Swapping residues in a nanobody against a Hymenobacter M48 peptidase

The target is a peptidase M48 domain-containing protein from Hymenobacter: MRIKHFWLLGLLGTAPLASRAQLAQATPVDSATARAALATAARQFPKFYRALRLAQQQDTLLRRFVVVRSALPLATPAMAFANGAVRLDLRYLQTAQPGFDDNRLVVVLYHEIGHLHYYRTVPAPSRTPEASERAAFDYSLVKTRELAAAGDCAPLQTGLRFMLLRSQAHDLADPHVRALKALVQEPAYADYRRYVAAHCLAAPAR

The starting nanobody, numbered sequentially along its chain, is: DVQLQESGGGLVQAGGSLRLSCAASGSISGFWSVGWWRQAPGKEREFVARIFVSGLRYLADSVKGRFTISIDSAENTLALQMNRLKPEDTAVYYCFAFRSRTYWGQGTQVTVSS

Folding the sequences together gives this model.
Amino acid sequence: MRIKHFWLLGLLGTAPLASRAQLAQATPVDSATARAALATAARQFPKFYRALRLAQQQDTLLRRFVVVRSALPLATPAMAFANGAVRLDLRYLQTAQPGFDDNRLVVVLYHEIGHLHYYRTVPAPSRTPEASERAAFDYSLVKTRELAAAGDCAPLQTGLRFMLLRSQAHDLADPHVRALKALVQEPAYADYRRYVAAHCLAAPAR
Amino acid sequence: DVQLQESGGGLVQAGGSLRLSCAASGSISGFWSVGWWRQAPGKEREFVARIFVSGLRYLADSVKGRFTISIDSAENTLALQMNRLKPEDTAVYYCFAFRSRTYWGQGTQVTVSS
């Protein structure tokens, strides 16, 4: 049996298989619960809410944004799927979770949308989990730099900080870690840091 | 297996221009990003420019305003237009394409004489 069948596993995405399986299997909340959670997010996470609404209006690859209730706490709050769905755990819309403030949720959103763009671009047999994560990080940096150019540096600063921290992890089985160890060593990553130093006002890390 | 072939390198006087091309064995539109890195003698590889499939471009600060990156869909080639060349642009220029991993060309020499 040849390695070509391995590509079907790559469709499970960007998180550890257990976390992805839980998000894939989690029950979507009803429409009233989703609306109430998004109304809460509009007040508590206004940057995230604005980014989501703009993406829903402008990005045809984001076909569905689905609020789900997962049975267990997840290592990641959201996950993208090749059918154009992004699923996000309800808890992250209702209250700030440790490490997931408004700026971080913007980064997470663009990271997941980046997966949708990678799936559209790269045929399934050519995908790998590490390359999918790299593409998603690339996309989030591009989008958060656009926000910085428009006057809001905090998502870009947050993304760069968490990418550097996670690149220092020792878990080489995690495709996020492998992608980030390569990314943070590239001159392009250093250019993002120089951009922040040169063009961003000092803002609190949040 | 993806093969990338650079062309267009050579010797040019400072202030001059060169256009590098990169031909791919597969469709360039099937890659997440394509671009150029360079390596001067005794130095580490340096990012030059990248274009994402979305059309978004990113250029290193050292070349911004002087270099332009583009894709010619009809010819299935990636191009780097290099204007107002300086001696510090002297390097081997490598085309790259990324989808499952990064594929590299063999490099083309650019030498800028003062």

All structures and binding effects here are inferred by computation rather than observed.

The first step swaps binder Tyr58 to Lys in CDR2 and Arg99 to Met in CDR3. Tyr58 rests against target Arg145, while Arg99 lies on target Val122 and makes a backbone hydrogen bond to target Tyr118. Grafting both onto the parent, the best design so far, loosens its predicted grip. No reliable pose emerges. Lysine may repel target Arg145, but either swap could be responsible.

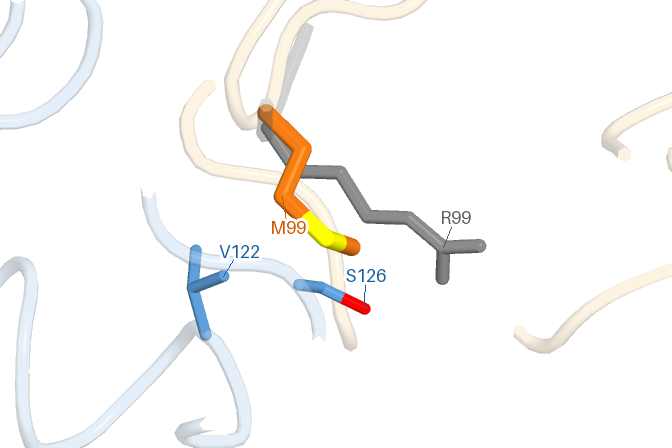
Arg99 to Met on the parent's pose, with the old side chain gray, the new one orange and target Val122 and Ser126 blue. Dashes in these pictures mark polar contacts in a single prediction; the discussion ignores those that don't recur across predictions.

Next come Val53 to Arg, where the CDR2 valine leans on target Thr121, and Arg99 to Ser. The result is predicted to be a looser binder than the parent. Its placement is uncertain, and although losing Arg99 is common to both steps, neither isolates that loss.

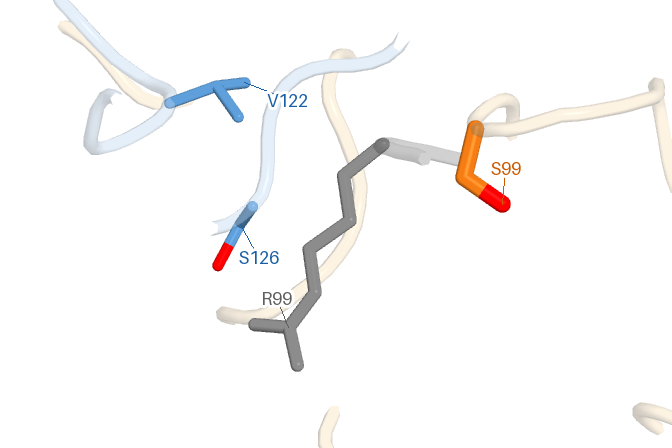
Arg99 to Ser beside target Val122 and Ser126.

Binder Ser100, in CDR3, only grazes target Ser126, Thr128 and Ala131. With Ser100 to Leu, predicted binding suffers. The variant has no dependable pose; perhaps this partly polar spot lacks room for a branched hydrocarbon.

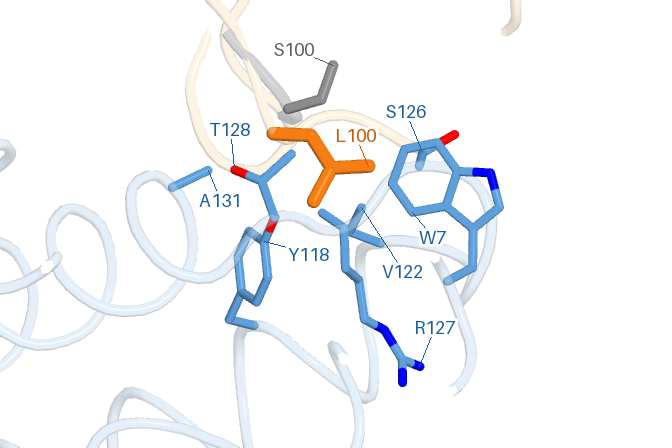
Ser100 to Leu on the parent's pose, near target Ser126, Thr128 and Ala131.

Gly30 to Ser alters a CDR1 residue that brushes target Thr121, Val122 and Pro123. Predicted affinity rises sharply, and this variant becomes the parent. Ser30 settles against Pro123 in a target loop. Elsewhere, binder Phe47 reaches target Asp191, binder Asp61 hydrogen-bonds to target His199, and binder Arg99 meets target Ser126. Replacing flexible glycine may steady CDR1 and help seat the whole nanobody.

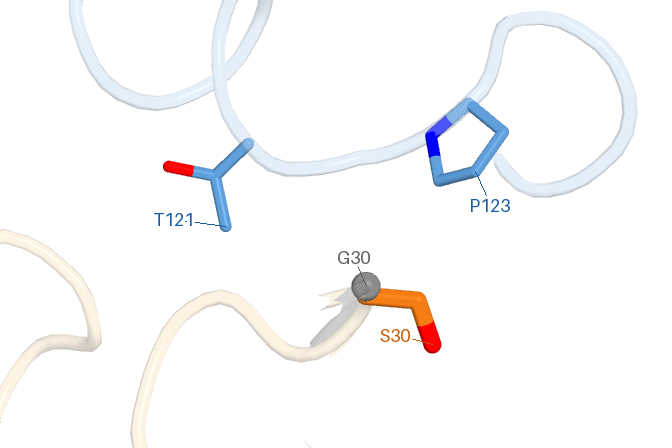
Gly30 to Ser beside target Thr121 and Pro123.

Val53 to Ser puts a hydroxyl where valine contacts target Thr121. Computationally, this binder compares very unfavorably with the parent. Ser53 hydrogen-bonds to the threonine, but binder Ser30 leaves target Pro123, binder Thr102 loses its hydrogen bond to target Arg134, and binder Arg50 approaches that like-charged arginine. The local gain may be outweighed by shifts elsewhere.

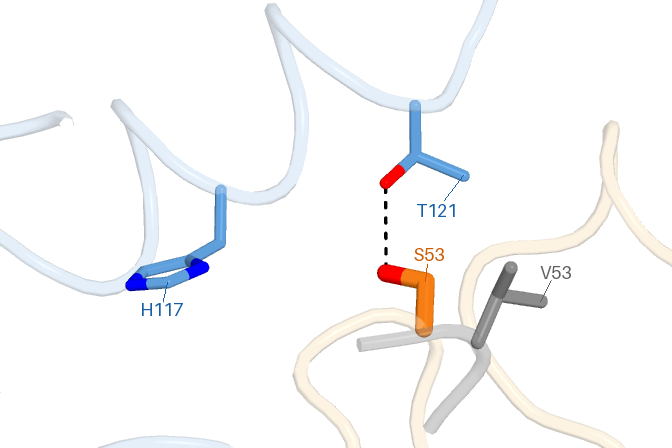
Val53 to Ser beside target His117 and Thr121.

Binder Ser54, in CDR2, sits at the fringe of target His117. Grafting Ser54 to Pro onto the parent weakens its modelled hold. Proline makes no lasting contact, and the binder's links to target Asp191 through Phe47, His199 through Asp61 and Arg134 through Thr102 disappear. Its constrained backbone may reshape the loop.

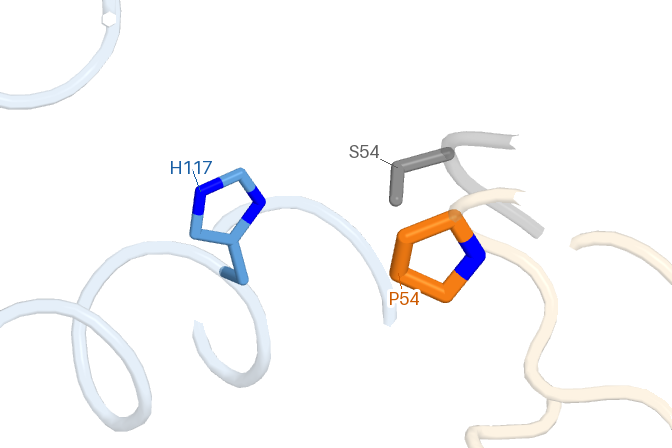
Ser54 to Pro near target His117.

Ser100 to Glu brings a negative charge to the light contact with target Ser126, Thr128 and Ala131. The resulting binder is expected to be much looser than the parent. It cannot be placed with confidence. Since uncharged leucine also fares poorly, size may matter more than charge.

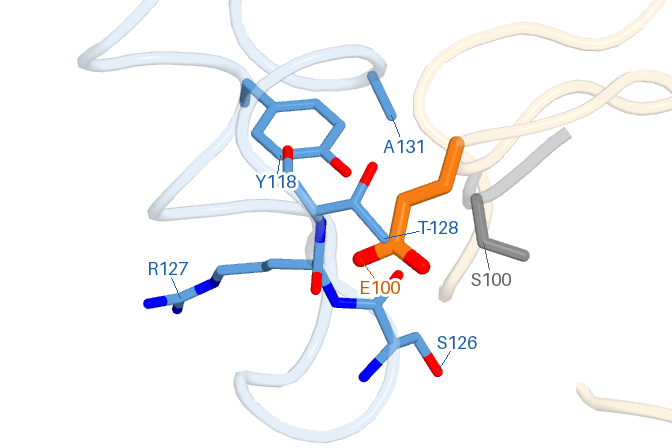
Ser100 to Glu on the parent's pose, near target Ser126, Thr128 and Ala131.

The next step pairs Ser30 to Ile with Phe52 to Lys. Ser30 touches target Pro123, and Phe52, in CDR2, covers Asp138 and Val142 on a target helix. Predicted binding suffers badly, and no clear pose remains. Lysine might pair with the aspartate but offers the valine no flat nonpolar face; this step alone cannot separate the swaps.

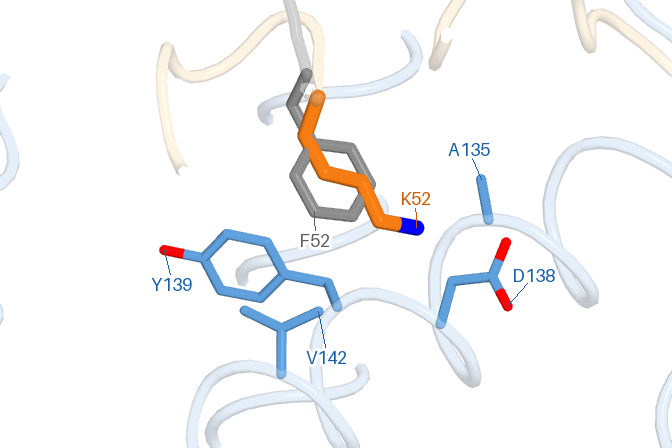
Phe52 to Lys on the parent's pose, near target Asp138 and Val142.

Ser100 to Asn tries a neutral, polar side chain beside target Ser126, Thr128 and Ala131. Computed affinity falls steeply, again without a trustworthy pose. Nonpolar, acidic and amide replacements have all lost ground, suggesting that serine's smallness is what suits this position.

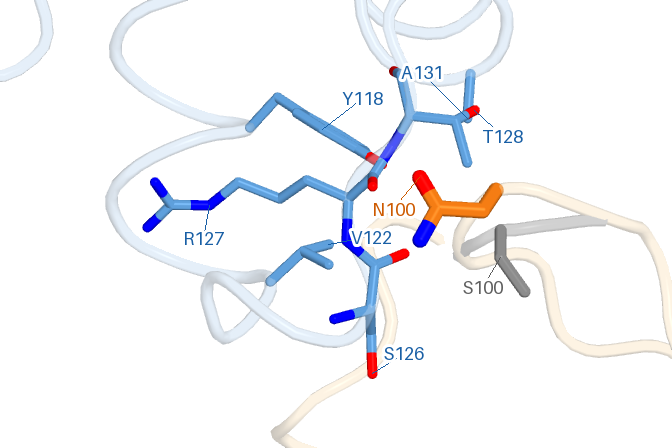
Ser100 to Asn on the parent's pose, near target Ser126, Thr128 and Ala131.

In CDR1, Phe31 to Trp accompanies Trp32 to Gly. Phe31 skims target Thr121, whereas Trp32 nestles among target His117, Tyr118, Ala135 and Tyr139. Computationally, the pair binds far less favorably than the parent. The pose is unresolved. Emptying that aromatic pocket is a plausible cause, though the larger ring at binder position 31 could contribute.

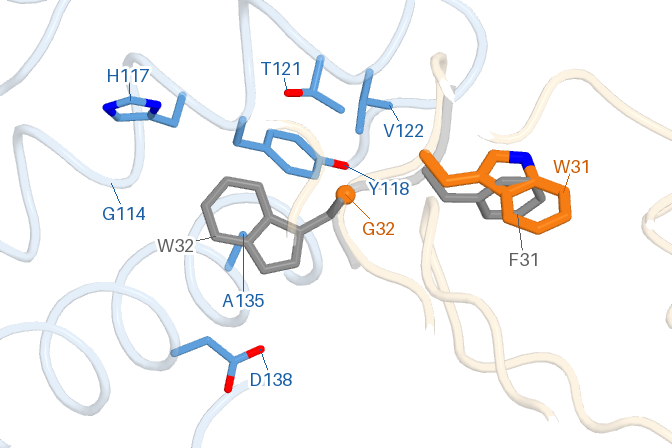
Trp32 to Gly and Phe31 to Trp on the parent's pose, near target His117, Tyr118, Thr121 and Ala135.

Arg50 to Ile and Tyr58 to His both alter CDR2. Arg50 forms a salt bridge with target Asp138, and Tyr58 now lies against target Arg145 and Tyr192 while hydrogen-bonding to target Asp191. Together the swaps greatly loosen the predicted grip, leaving the binding geometry in doubt. Isoleucine cannot form a salt bridge and histidine has less reach than tyrosine, so both may cost something.

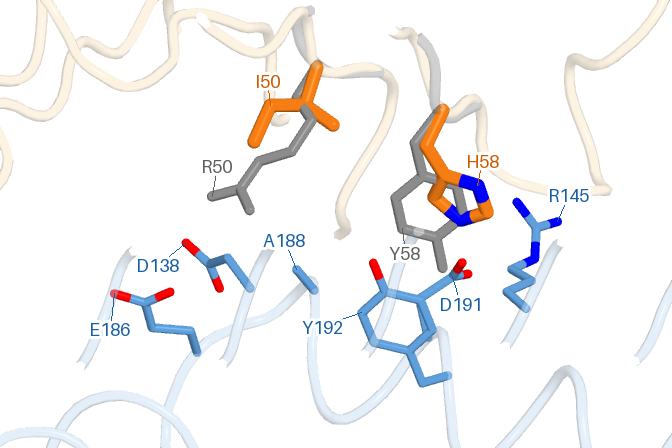
Tyr58 to His and Arg50 to Ile on the parent's pose, near target Asp138, Arg145, Asp191 and Tyr192.

Trp32 to Phe shrinks the ring held among target His117, Tyr118, Ala135 and Tyr139. This is predicted to be a tighter binder, and it becomes the parent. Phe32 keeps all but the Tyr139 contact. Binder Tyr58 gains target Val142, while binder Thr102 gives up its hydrogen bond to target Arg134. A compact ring may fit between these helices more easily.

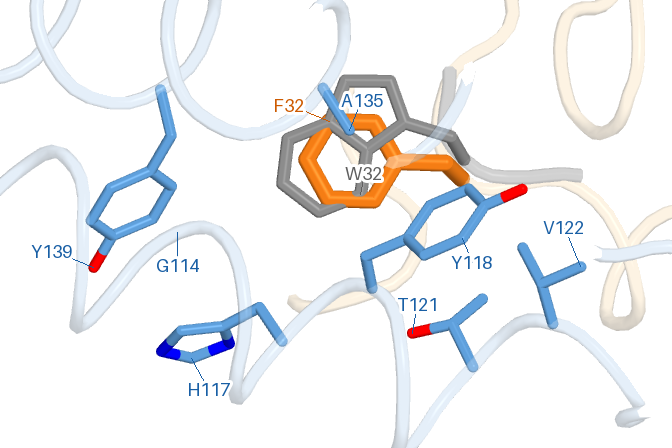
Trp32 to Phe among target His117, Tyr118, Ala135 and Tyr139.

Val53 to Ser returns, now with Arg57 to Lys in CDR2. The valine touches target Thr121, and the arginine just brushes target Val142. Predicted binding improves, and both swaps are carried forward. Ser53 hydrogen-bonds to target Thr121, while Lys57 stays peripheral. Binder Phe32 reaches target Tyr139, binder Ser54 meets target His117, and binder Tyr58 presses on target Asp191, although binder Leu56 and Tyr58 leave target Val142. The same serine fared badly earlier, so its effect seems to depend on Phe32, Lys57 or both.

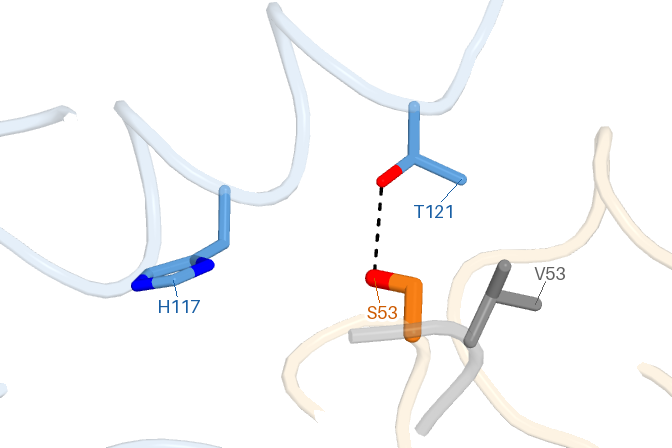
Val53 to Ser next to target His117 and Thr121.

Phe52 to Tyr adds a hydroxyl to the ring covering target Asp138 and Val142, while Ser100 to Arg lengthens a residue lightly touching target Tyr118, Ser126, Thr128 and Ala131. Modelled affinity falls markedly. Tyr52 keeps both contacts and Arg100 lies along target Ser126 and Thr128, but the binder loses contacts with target Tyr139 through Phe32, Asp191 through Phe47 and Lys143 through Leu56. Bulk at binder position 100 may again be unwelcome, though the tyrosine could share the blame.

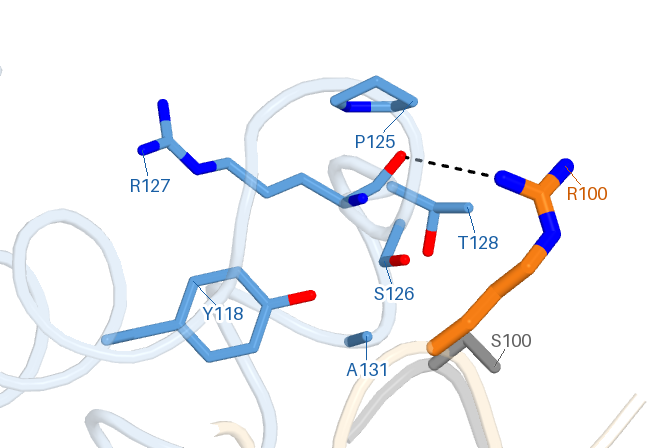
Ser100 to Arg near target Tyr118, Ser126, Thr128 and Ala131.

Binder Phe98, in CDR3, sits on Ala131, Arg134 and Ala135 of a target helix. Computationally, Phe98 to Tyr binds far less favorably than the parent. No convincing pose is found. The added hydroxyl may lack room or a hydrogen-bond partner against the alanines.

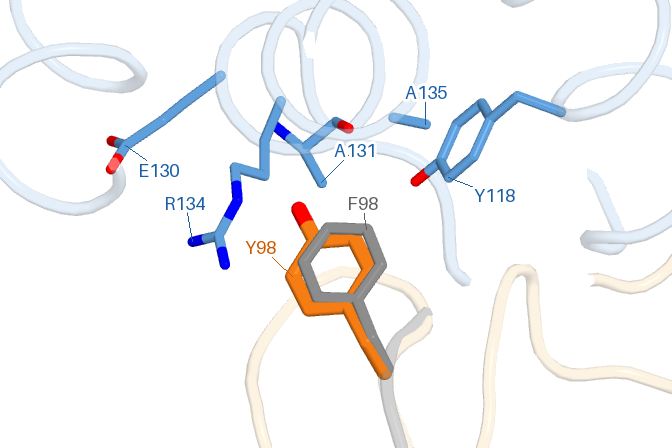
Phe98 to Tyr on the parent's pose, near target Ala131, Arg134 and Ala135.

Ser30 to Ile is now tried alone, at the contact with target Pro123. It leaves the predicted grip about unchanged, and the parent keeps its serine. Ile30 only skims target Thr121 and Val122. Binder Leu56 and Tyr58 regain target Val142 and binder Phe52 reaches target Tyr139, while binder Phe47 loses target Asp191. These shifts may offset each other. The tolerance also points to Phe52 to Lys as the trouble in the earlier pair, although the parent then differed.

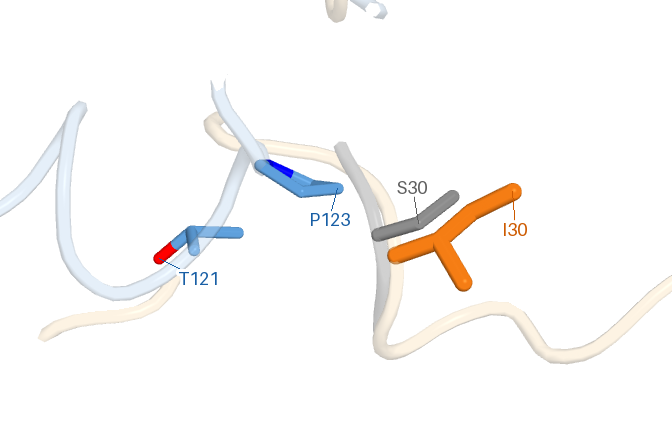
Ser30 to Ile beside target Thr121 and Pro123.

Phe31 to Tyr, at the edge of target Thr121, is combined with Phe98 to Pro, over target Ala131, Arg134 and Ala135. The resulting binder is predicted to be far looser than the parent and has no settled pose. Proline removes the ring's broad contact and may bend CDR3, but its effect is not isolated.

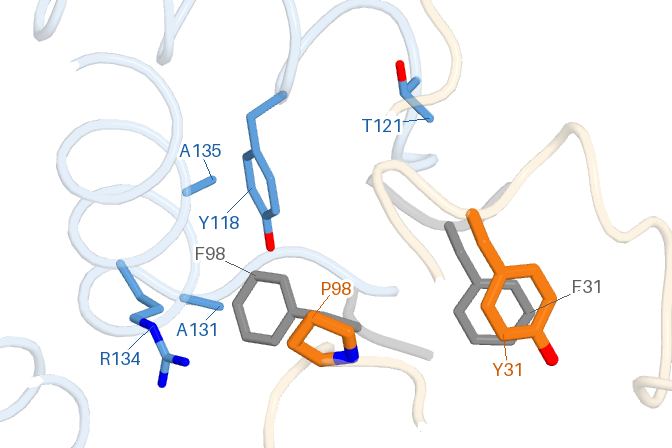
Phe98 to Pro and Phe31 to Tyr on the parent's pose, near target Thr121, Ala131, Arg134 and Ala135.

Ser54 to Ala removes a hydroxyl beside target His117, and Phe98 to Tyr adds one over target Ala131, Arg134 and Ala135. Predicted binding suffers greatly, with the pose uncertain. Tyr98 alone already causes a large drop, so this says little about Ala54.

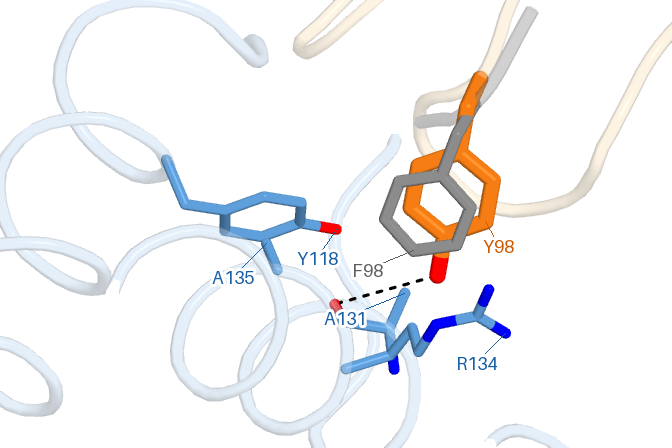
Phe98 to Tyr near target Tyr118, Ala131, Arg134 and Ala135.

The best design carries Gly30 to Ser, Trp32 to Phe, Val53 to Ser and Arg57 to Lys. It has a confidently modelled interface and is predicted to bind far better than the start: DVQLQESGGGLVQAGGSLRLSCAASGSISSFFSVGWWRQAPGKEREFVARIFSSGLKYLADSVKGRFTISIDSAENTLALQMNRLKPEDTAVYYCFAFRSRTYWGQGTQVTVSS

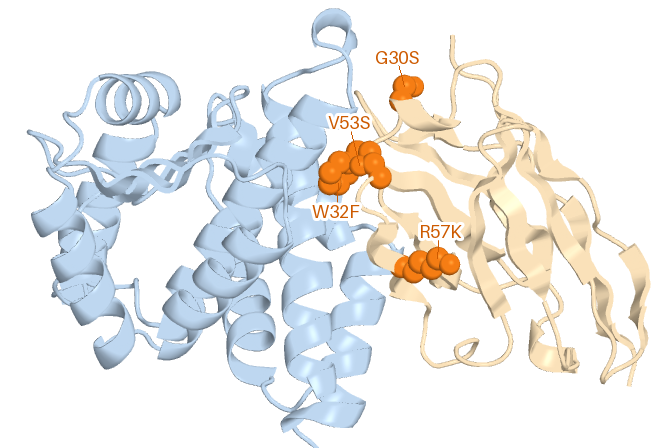
The final complex, with the target pale blue, the binder pale orange and side chains that differ from the start as orange spheres.

Against this target, the predictions favor aromatic rings laid on its helices. Binder position 32 prefers phenylalanine to tryptophan among target His117, Tyr118, Ala135 and Tyr139, and position 98 prefers phenylalanine to tyrosine over target Ala131, Arg134 and Ala135. Binder Phe52 covers target Asp138 and Val142, while framework Trp37, Arg45 and Phe47 gather around target Pro187.

The favored design also keeps binder Arg50 paired with target Asp138, Tyr58 hydrogen-bonded to target Asp191, Asp61 engaging target Arg145 and His199, and Arg99 against target Tyr118 and Val122, though none of these is tested alone. Binder position 30 does better with serine than glycine and tolerates isoleucine. Serine at 53 suits target Thr121, but is favored only in the design that also has Phe32 and Lys57. The predictions argue against proline at binder position 54, side chains larger than serine at 100, and swaps that strip away the central aromatic rings.